A binder at this site on a bacterial thioesterase domain-containing protein has to match a chemically mixed surface, where acidic and basic side chains lie among tryptophans and backbone groups that can form hydrogen bonds. The binder here is an antibody Fv. All structures and binding outcomes are computed predictions, not experimental measurements.

Target sequence: MTLTPKERAARAAQAMWSPDRASQWLGMELAEVDEGAATLRLTVEPHHCNGHGMCHGGITFALADSAFAFACNSRNAATVAQQNNITYVAPAREGDTLTARAQERALNGRSGAYDVQVPTRPVP

Starting Fv sequence: VH: QVQLVQSGAEVKKPGASVKVSCKASGYLIMYQKLHWVRQAPGQGLEWMGRIFIGPDLDKYAPRLQDRVTMTRDTSTSTVYMELSSLRSEDTAVYYCARLQVYDPHYWGQGTTVTVSS VL: DVVMTQSPLSLPVTLGQPASISCKSSQSLVRSDGYSSLNWFQQRPGQSPRRLIYEASTRDSGVPDRFSGSGSGTDFTLKISRVEAEDVGVYYCMQQLGILLTFGQGTRLEIK

In silico complex, binder last:
């Protein structure tokens, strides 16, 4: 009857993932969801890379955007971002696994501020 | 807790096909890449391929790509591996597994497939 | 294809003594961040494989500290500082640098 916050986040993620053809096509994996938080991973493949063998910045941005979207909608209620802070650490190359971790920093009614980090390795 | 539970043992004749199922008990697991790995009797592990949701995202070992197909049914949380044109050297235990480097690994219990004339 | 070659293929060891297993890759496994995409697995008799080490030297959760991995690029080593009876089984290295994964042939560890 009553869902825990984690169960609610998981249901919201399931509903969002099914029609999210862009995230699926790029090969993103949904690793974890919680209330106000989501973790996605992407292993860089040749078709993600530019002519210099580096993961296109647009691919990294798409990963961050998807992580934000899953975190933002984790409460299974309409929430819009008022502010996003995205931190990129380093360019990625084929074989790297990018991790995008989005975390809610503040929520004011239906407006939220989110912090999104996209390291080439998970930080402790 | 995630579990990967596979279908039961199969006995097949050369030239037939086999389809092994792997049912996941974690609803996030179906949004992750799953791999198939086989092991012939007394032999080592051989990666067969991986499956993911979405068009053209399945990847197969080059040695097997002409004979293997992997599919997914998210409504039942089940993935399938089908191997066609079976030969005696396809006798093996077949595993499904989650092998993401930064997440916990999970392996199914294995499915024995025996191909004999 | 990236070929992974293990040695020895059979490793009889006296209980309580160290063991060392070598794995060589036909291509460099170094990522842009300097880490190598090399995993070690243990398969006990009758069981599914279990990851011991990833990124050449990082122990997976719950793995005893008597297991250690080292090496970079193409040459890697798994060491067991003091072999225990429960360590009997087959050990595999696996490269995971790209889409295609490949395993070594396996090293069977036995107590003599």
């Amino acid at each position: 009857m009553t869902l825990t916050p984690k169960e609610r986040a998981a249901r919201a993620a399931q509903a969002m993932w099914s029609p999210d053809r862009a995230s699926q096509w790029l090969g993103m994996e949904l690793a974890e969801v919680d209330e106000g938080a989501a973790t996605l991973r992407l292993t860089v493949e040749p078709h993600h890379c530019n002519g210099h063998g580096m993961c296109h910045g647009g691919i990294t941005f798409a990963l961050a955007d998807s992580a934000f979207a899953f975190a933002c909608n984790s409460r299974n209620a309409a929430t819009v971002a008022q502010q996003n802070n995205i931190t990129y650490v380093a360019p990625a190359r084929e074989g790297d696994t990018l991790t995008a971790r989005a975390q809610e920093r503040a929520l004011n009614g239906r407006s939220g501020a989110y912090d999104v980090q996209v390291p080439t390795r998970p930080v402790p | 807790q995630v579990q990967l539970v596979q279908s039961g043992a199969e006995v097949k004749k050369p030239g037939a096909s086999v389809k092994v199922s792997c049912k996941a008990s974690g609803y996030l697991i179906m949004y992750q890449k799953l791999h198939w790995v086989r092991q012939a009797p007394g032999q080592g592990l051989e990666w067969m391929g991986r499956i993911f949701i979405g068009p053209d995202l399945d990847k197969y070992a080059p040695r097997l790509q002409d004979r293997v197909t992997m599919t997914r049914d998210t409504s039942t949380s089940t993935v399938y591996m089908e191997l066609s044109s079976l030969r005696s050297e396809d006798t093996a235990v077949y595993y499904c597994a989650r092998l993401q480097v930064y997440d916990p690994h999970y392996w199914g219990q294995g499915t024995t497939v025996t191909v004999s004339s | 294809d990236v070929v992974m070659t293990q040695s020895p293929l059979s490793l009889p060891v006296t209980l309580g003594q160290p063991a060392s297993i070598s794995c060589k890759s036909s291509q460099s496994l170094v990522r842009s961040d300097g880490y190598s995409s090399l995993n070690w697995f243990q398969q006990r008799p009758g069981q599914s494989p279990r990851r011991l080490i990833y990124e050449a030297s990082t122990r997976d959760s719950g793995v005893p500290d008597r297991f250690s991995g080292s090496g970079s690029g193409t040459d890697f080593t798994l060491k067991i500082s003091r072999v225990e009876a429960e360590d009997v089984g087959v050990y595999y290295c696996m490269q995971q640098l790209g889409i295609l994964l490949t395993f070594g042939q396996g090293t069977r560890l036995e107590i003599k």

Numbering is sequential along each chain and follows no antibody scheme. Each design is built on and compared with the template, the best design so far, initially the starting Fv.

The first design puts proline in place of heavy-chain Lys33, aspartate in place of heavy-chain Gly54 and glycine in place of heavy-chain Leu57; the prediction, in short, is far worse. No reliable pose emerges. Proline lacks an amide hydrogen and may break the backbone hydrogen bond to target Glu29, while glycine removes the side chain lying against target Trp25, but neither effect is isolated.

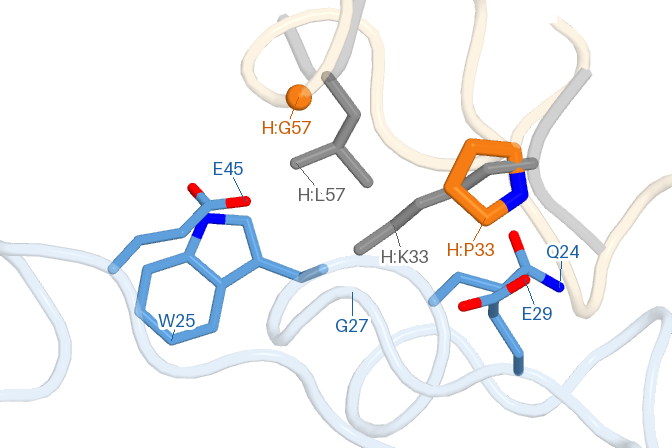
Proline in place of heavy-chain Lys33 and glycine in place of heavy-chain Leu57, overlaid on the earlier pose, with old side chains gray, new ones orange and target residues including Trp25 and Glu29 blue. Dashes in these pictures mark polar contacts in a single prediction; the text counts only contacts that most of the models share.

Tryptophan in place of heavy-chain Tyr102 is predicted to make a looser binder. Tyrosine rests against target Arg41, Thr97, Arg121 and Pro122. The variant cannot be placed confidently, leaving the cause unclear.

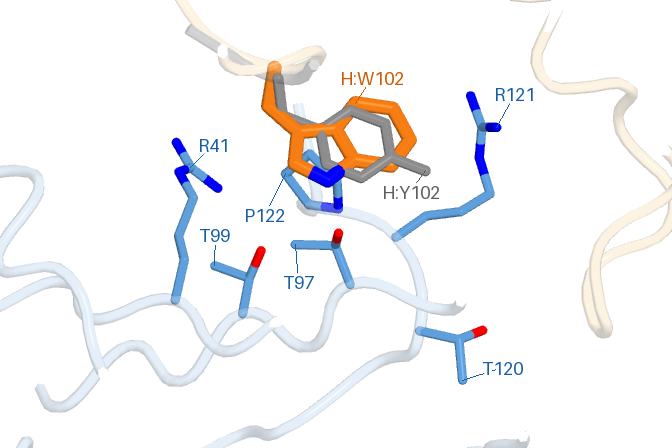
Tryptophan in place of heavy-chain Tyr102, with target Arg41, Thr97 and Arg121.

With valine in place of light-chain Ile99, the Fv is expected to bind about as strongly as the template. Both side chains touch target Glu45, so the extra carbon seems dispensable.

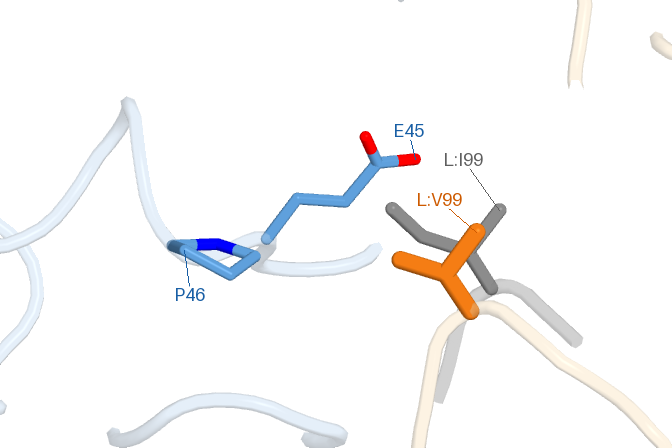
Valine in place of light-chain Ile99, with target Glu45 and Pro46.

If the Fv takes threonine in place of light-chain Ile99, predicted engagement is roughly preserved. Contact with target Glu45 persists, suggesting that a polar branched residue serves equally well. The template keeps isoleucine.

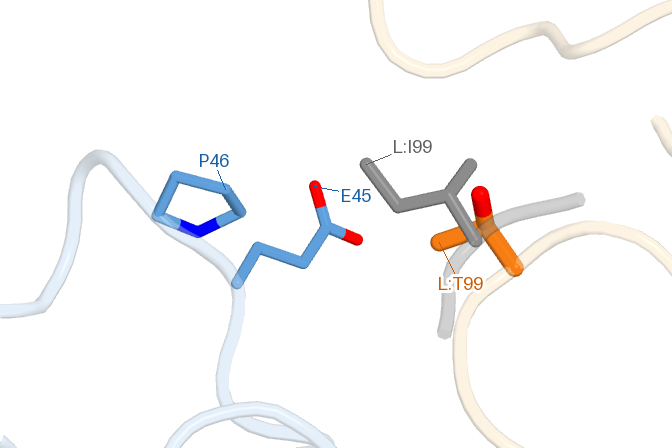
Threonine in place of light-chain Ile99, with target Glu45 and Pro46.

For glutamate in place of light-chain Asp33, the prediction in a word is better. Aspartate lies against target Arg121, whereas the longer glutamate hydrogen-bonds to target Thr120, and light-chain Arg31 gains a salt bridge to target Asp96. The added reach plausibly helps, and this design becomes the template.

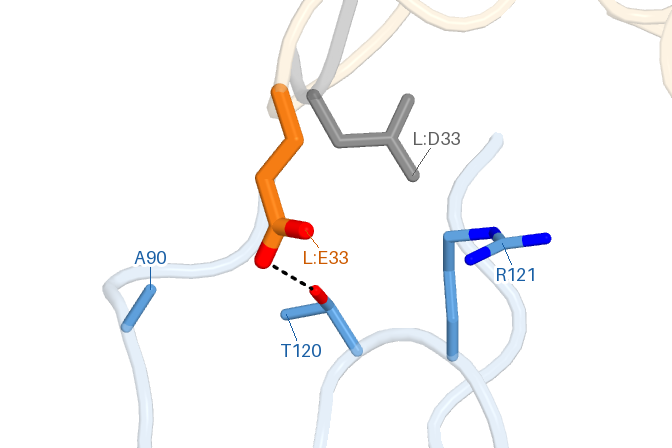
Glutamate in place of light-chain Asp33, with target Thr120 and Arg121.

Histidine in place of heavy-chain Gln100 is predicted to make a far looser binder. Glutamine hydrogen-bonds to target Glu29 and contacts target Arg41. A rigid ring may not reproduce that geometry, although the variant has no dependable pose to inspect.

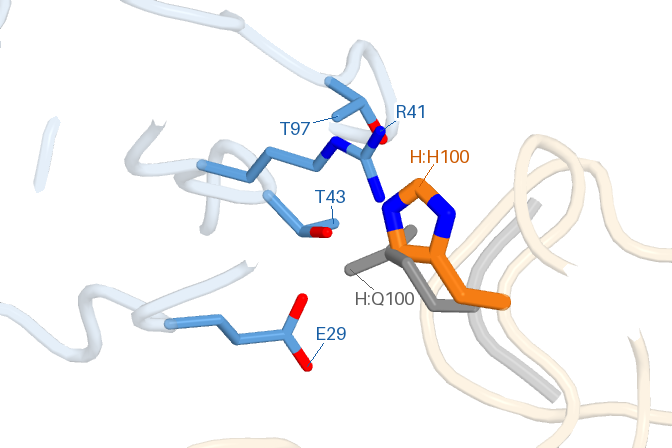
Histidine in place of heavy-chain Gln100, with target Glu29 and Arg41.

With light-chain mutations to tyrosine in place of Arg31 and glutamine in place of both Tyr35 and Glu55, the Fv is expected to bind far more weakly. Its placement is uncertain. The original residues supply salt bridges to target Asp96 and Arg121 and a hydrogen bond to the latter, and their combined loss is a likely cause.

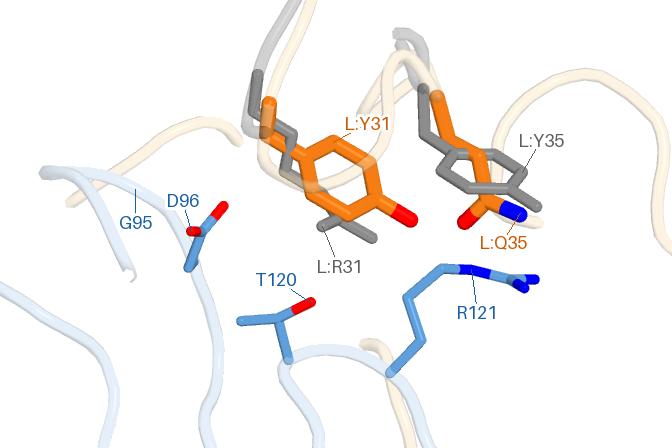
Tyrosine in place of light-chain Arg31 and glutamine in place of light-chain Tyr35, overlaid on the earlier pose, with target Asp96 and Arg121.

If the Fv takes serine in place of light-chain Leu97, modelled engagement is essentially unchanged. Either residue only grazes target Gly95. New light-chain hydrogen bonds to the backbone of target Arg93 and Glu94 may offset the lost salt bridge to target Asp96 and hydrogen bond to target Thr120. Leucine stays.

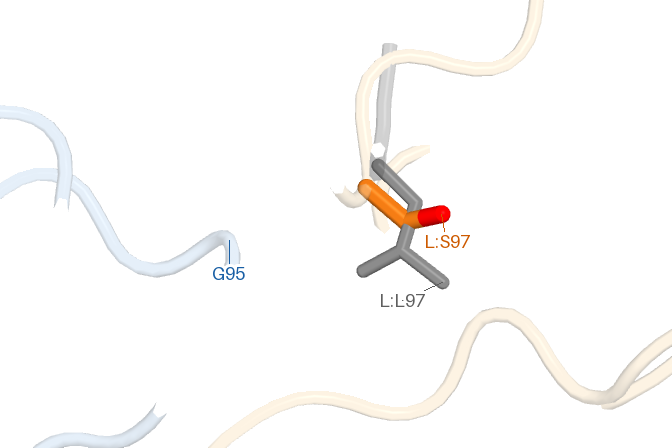
Serine in place of light-chain Leu97, with target Gly95.

For glycine in place of heavy-chain Pro55, the computed verdict is better. Proline's contact with target Trp25 gives way to a marginal one with target Gln24. Elsewhere, heavy-chain Tyr27 leaves target Ala10 to hydrogen-bond with target Lys6 and touch target Glu32. A more flexible loop may let the Fv settle differently. The mutation is carried forward.

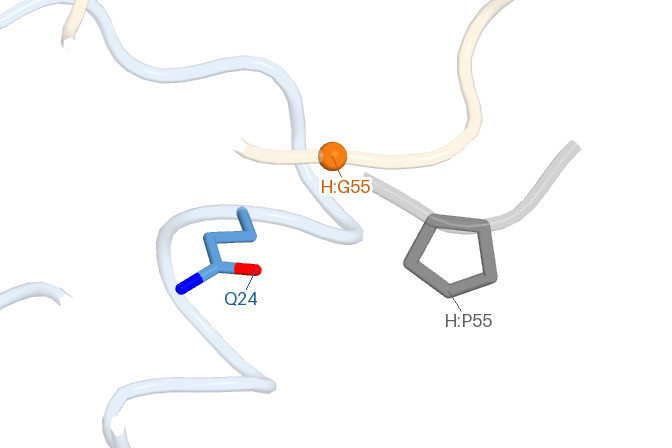
Glycine in place of heavy-chain Pro55, with target Gln24 and the old binder overlaid on the new pose.

Glutamate in place of heavy-chain Gln100 is predicted to make a much looser binder. Although similar in shape, it trades the hydrogen bond to target Glu29 for a negative charge beside that carboxylate. Repulsion probably outweighs a new salt bridge between heavy-chain Lys59 and target Glu45.

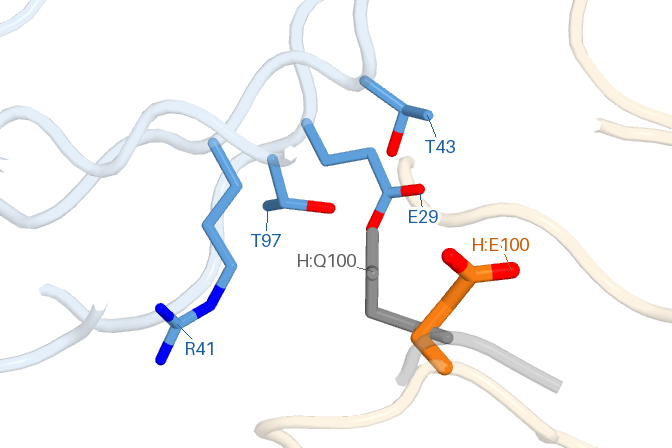
Glutamate in place of heavy-chain Gln100, with target Glu29 and Arg41.

With heavy-chain mutations to alanine in place of Lys33, serine in place of Gly54 and tryptophan in place of Tyr102, the Fv is expected to bind more strongly. Alanine gives up lysine's interactions with target Gly27 and Glu45 but keeps the backbone hydrogen bond to target Glu29. Serine hydrogen-bonds to target Trp17, where glycine only brushed target Gln24. Tryptophan retains tyrosine's contacts and adds a hydrogen bond to the backbone of target Thr97. All three enter the template, but none can be credited individually, particularly as tryptophan alone fares worse in the starting Fv.

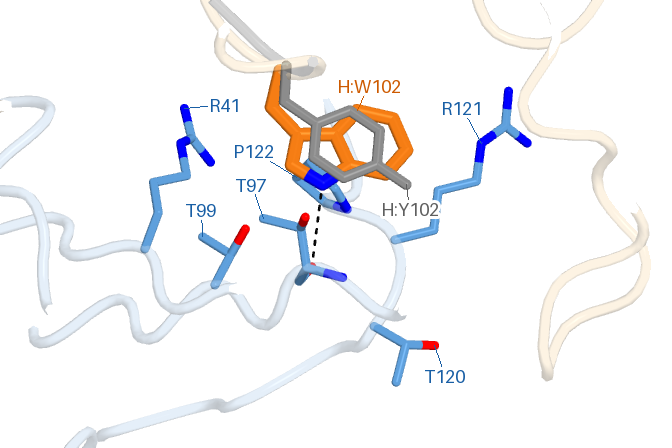
Tryptophan in place of heavy-chain Tyr102, with target Arg41, Thr97, Arg121 and Pro122.

If the Fv takes leucine in place of heavy-chain Trp102, predicted engagement is impaired. Leucine still meets target Arg41 and Thr97 but loses the backbone hydrogen bond and no longer reaches target Arg121 or Pro122. Spanning this patch appears to take a broad ring.

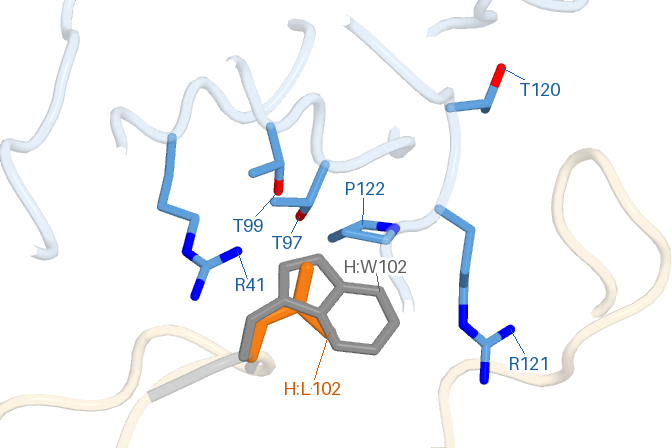
Leucine in place of heavy-chain Trp102, with target Arg41, Thr97, Arg121 and Pro122.

For heavy-chain mutations to tryptophan in place of Tyr31, lysine in place of Arg50 and aspartate in place of Trp102, the prediction, put briefly, is far worse. The original residues contact, respectively, target Gln14, Trp17 and Leu30, target Glu45, and the patch around target Thr97. Lost aromatic surface at heavy-chain position 102 may contribute, but there is no trustworthy pose and the effects cannot be separated.

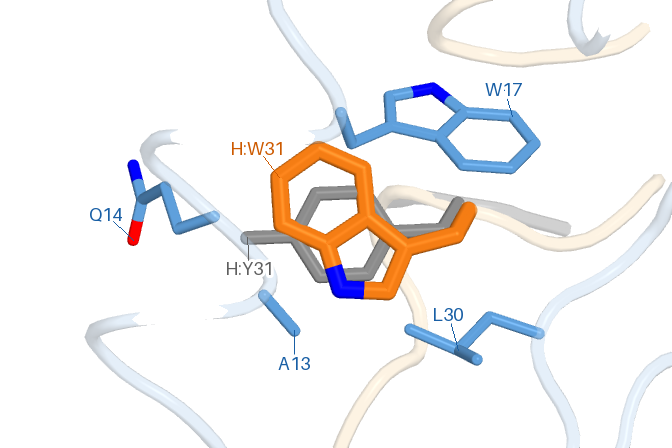
Tryptophan in place of heavy-chain Tyr31, with target Gln14, Trp17 and Leu30.

Leucine in place of Tyr27, histidine in place of Tyr31 and tyrosine in place of Val101, all heavy-chain mutations, are predicted to make a looser binder. Histidine keeps the old contacts and adds a hydrogen bond to target Gln14. Leucine, however, loses hydrogen bonds to target Lys6, Glu32 and Val33, and the new tyrosine scarcely meets valine's partner, target Thr97. These losses may dominate.

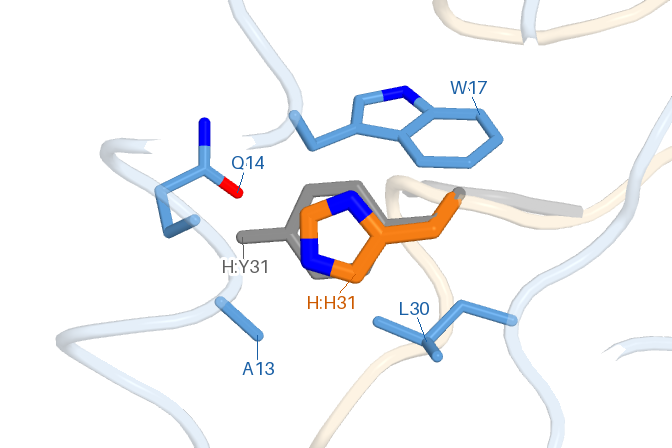
Histidine in place of heavy-chain Tyr31, with target Gln14, Trp17 and Leu30.

With tryptophan in place of heavy-chain Ser54, the Fv is expected to bind more strongly than the template. Serine's hydrogen bond to target Trp17 is replaced by an indole lying across target Trp17, Ser18 and Gln24. Covering more of this helical surface probably repays the lost bond, and the mutation is kept.

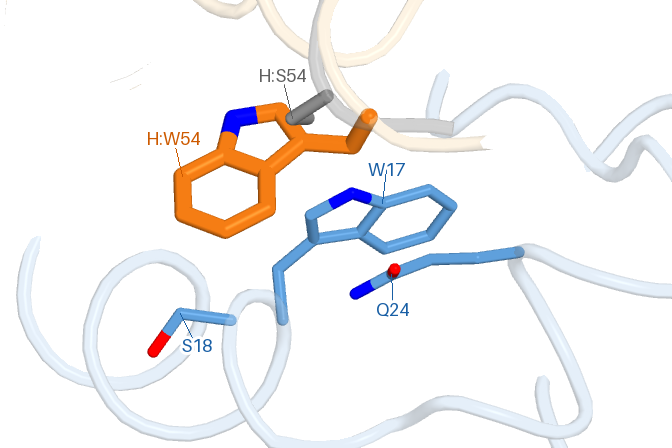
Tryptophan in place of heavy-chain Ser54, with target Trp17, Ser18 and Gln24.

If the Fv takes aspartate in place of heavy-chain Leu57, computed engagement is about the same. Contact shifts from target Leu26 to Gly27, and the new charge approaches target Glu45. Rearranged contacts at heavy-chain Trp54, including a backbone hydrogen bond to target Trp17, may compensate for any repulsion. The template is unchanged.

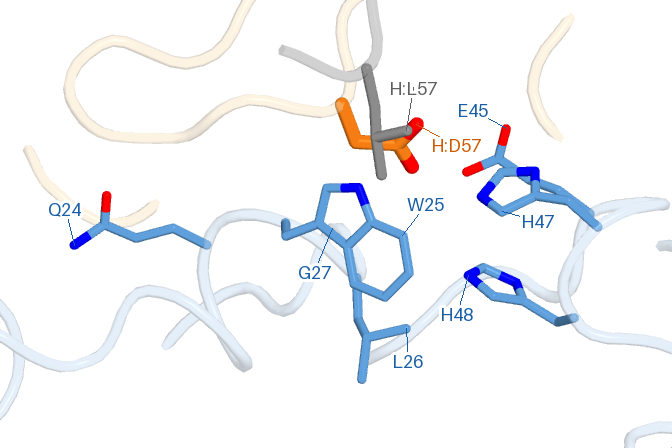
Aspartate in place of heavy-chain Leu57, with target Leu26, Gly27 and Glu45.

For threonine in place of light-chain Ile99 on this template, the one-word prediction is neutral. Both residues touch target Thr43 and Glu45, consistent with the earlier tolerance here, and isoleucine is retained.

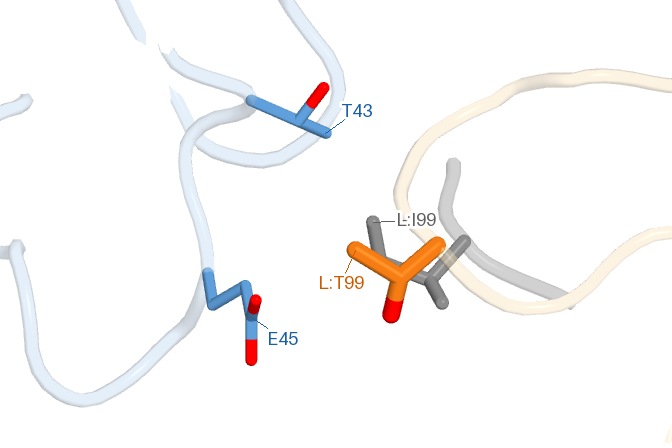
Threonine in place of light-chain Ile99, with target Thr43 and Glu45.

The best design overall carries heavy-chain Ala33, Trp54, Gly55 and Trp102 with light-chain Glu33. It is predicted to bind far better than the starting Fv, through a confidently modelled interface.

Final Fv sequence: VH: QVQLVQSGAEVKKPGASVKVSCKASGYLIMYQALHWVRQAPGQGLEWMGRIFIWGDLDKYAPRLQDRVTMTRDTSTSTVYMELSSLRSEDTAVYYCARLQVWDPHYWGQGTTVTVSS VL: DVVMTQSPLSLPVTLGQPASISCKSSQSLVRSEGYSSLNWFQQRPGQSPRRLIYEASTRDSGVPDRFSGSGSGTDFTLKISRVEAEDVGVYYCMQQLGILLTFGQGTRLEIK

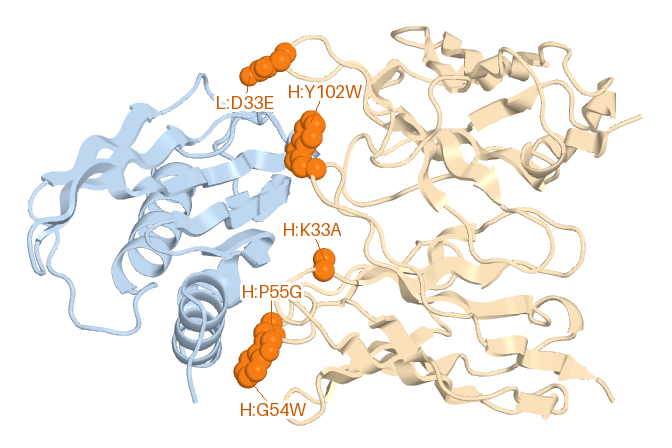
The final complex, with the target pale blue, the binder pale orange and side chains that differ from the start as orange spheres.

The predictions favor large aromatic side chains at heavy-chain position 54, against target Trp17, and heavy-chain position 102, spanning target Arg41, Thr97, Arg121 and Pro122, though tryptophan has no demonstrated advantage over tyrosine at the latter. Target Glu29 is best served by the neutral amide of heavy-chain Gln100 and, apparently, a backbone hydrogen bond from heavy-chain position 33. Flexible glycine is preferred to proline at heavy-chain position 55, and an acid long enough to reach target Thr120 is preferred at light-chain position 33.

Grouped mutations suggest, less firmly, keeping the hydrogen-bonding heavy-chain Tyr27 and the light-chain Arg31, Tyr35 and Glu55 that complement target Asp96 and Arg121. Heavy-chain position 57 and light-chain positions 97 and 99 tolerate the single mutations tried. The predictions disfavor an acid or histidine at heavy-chain position 100, a smaller nonaromatic residue at heavy-chain position 102 and, probably, proline at heavy-chain position 33.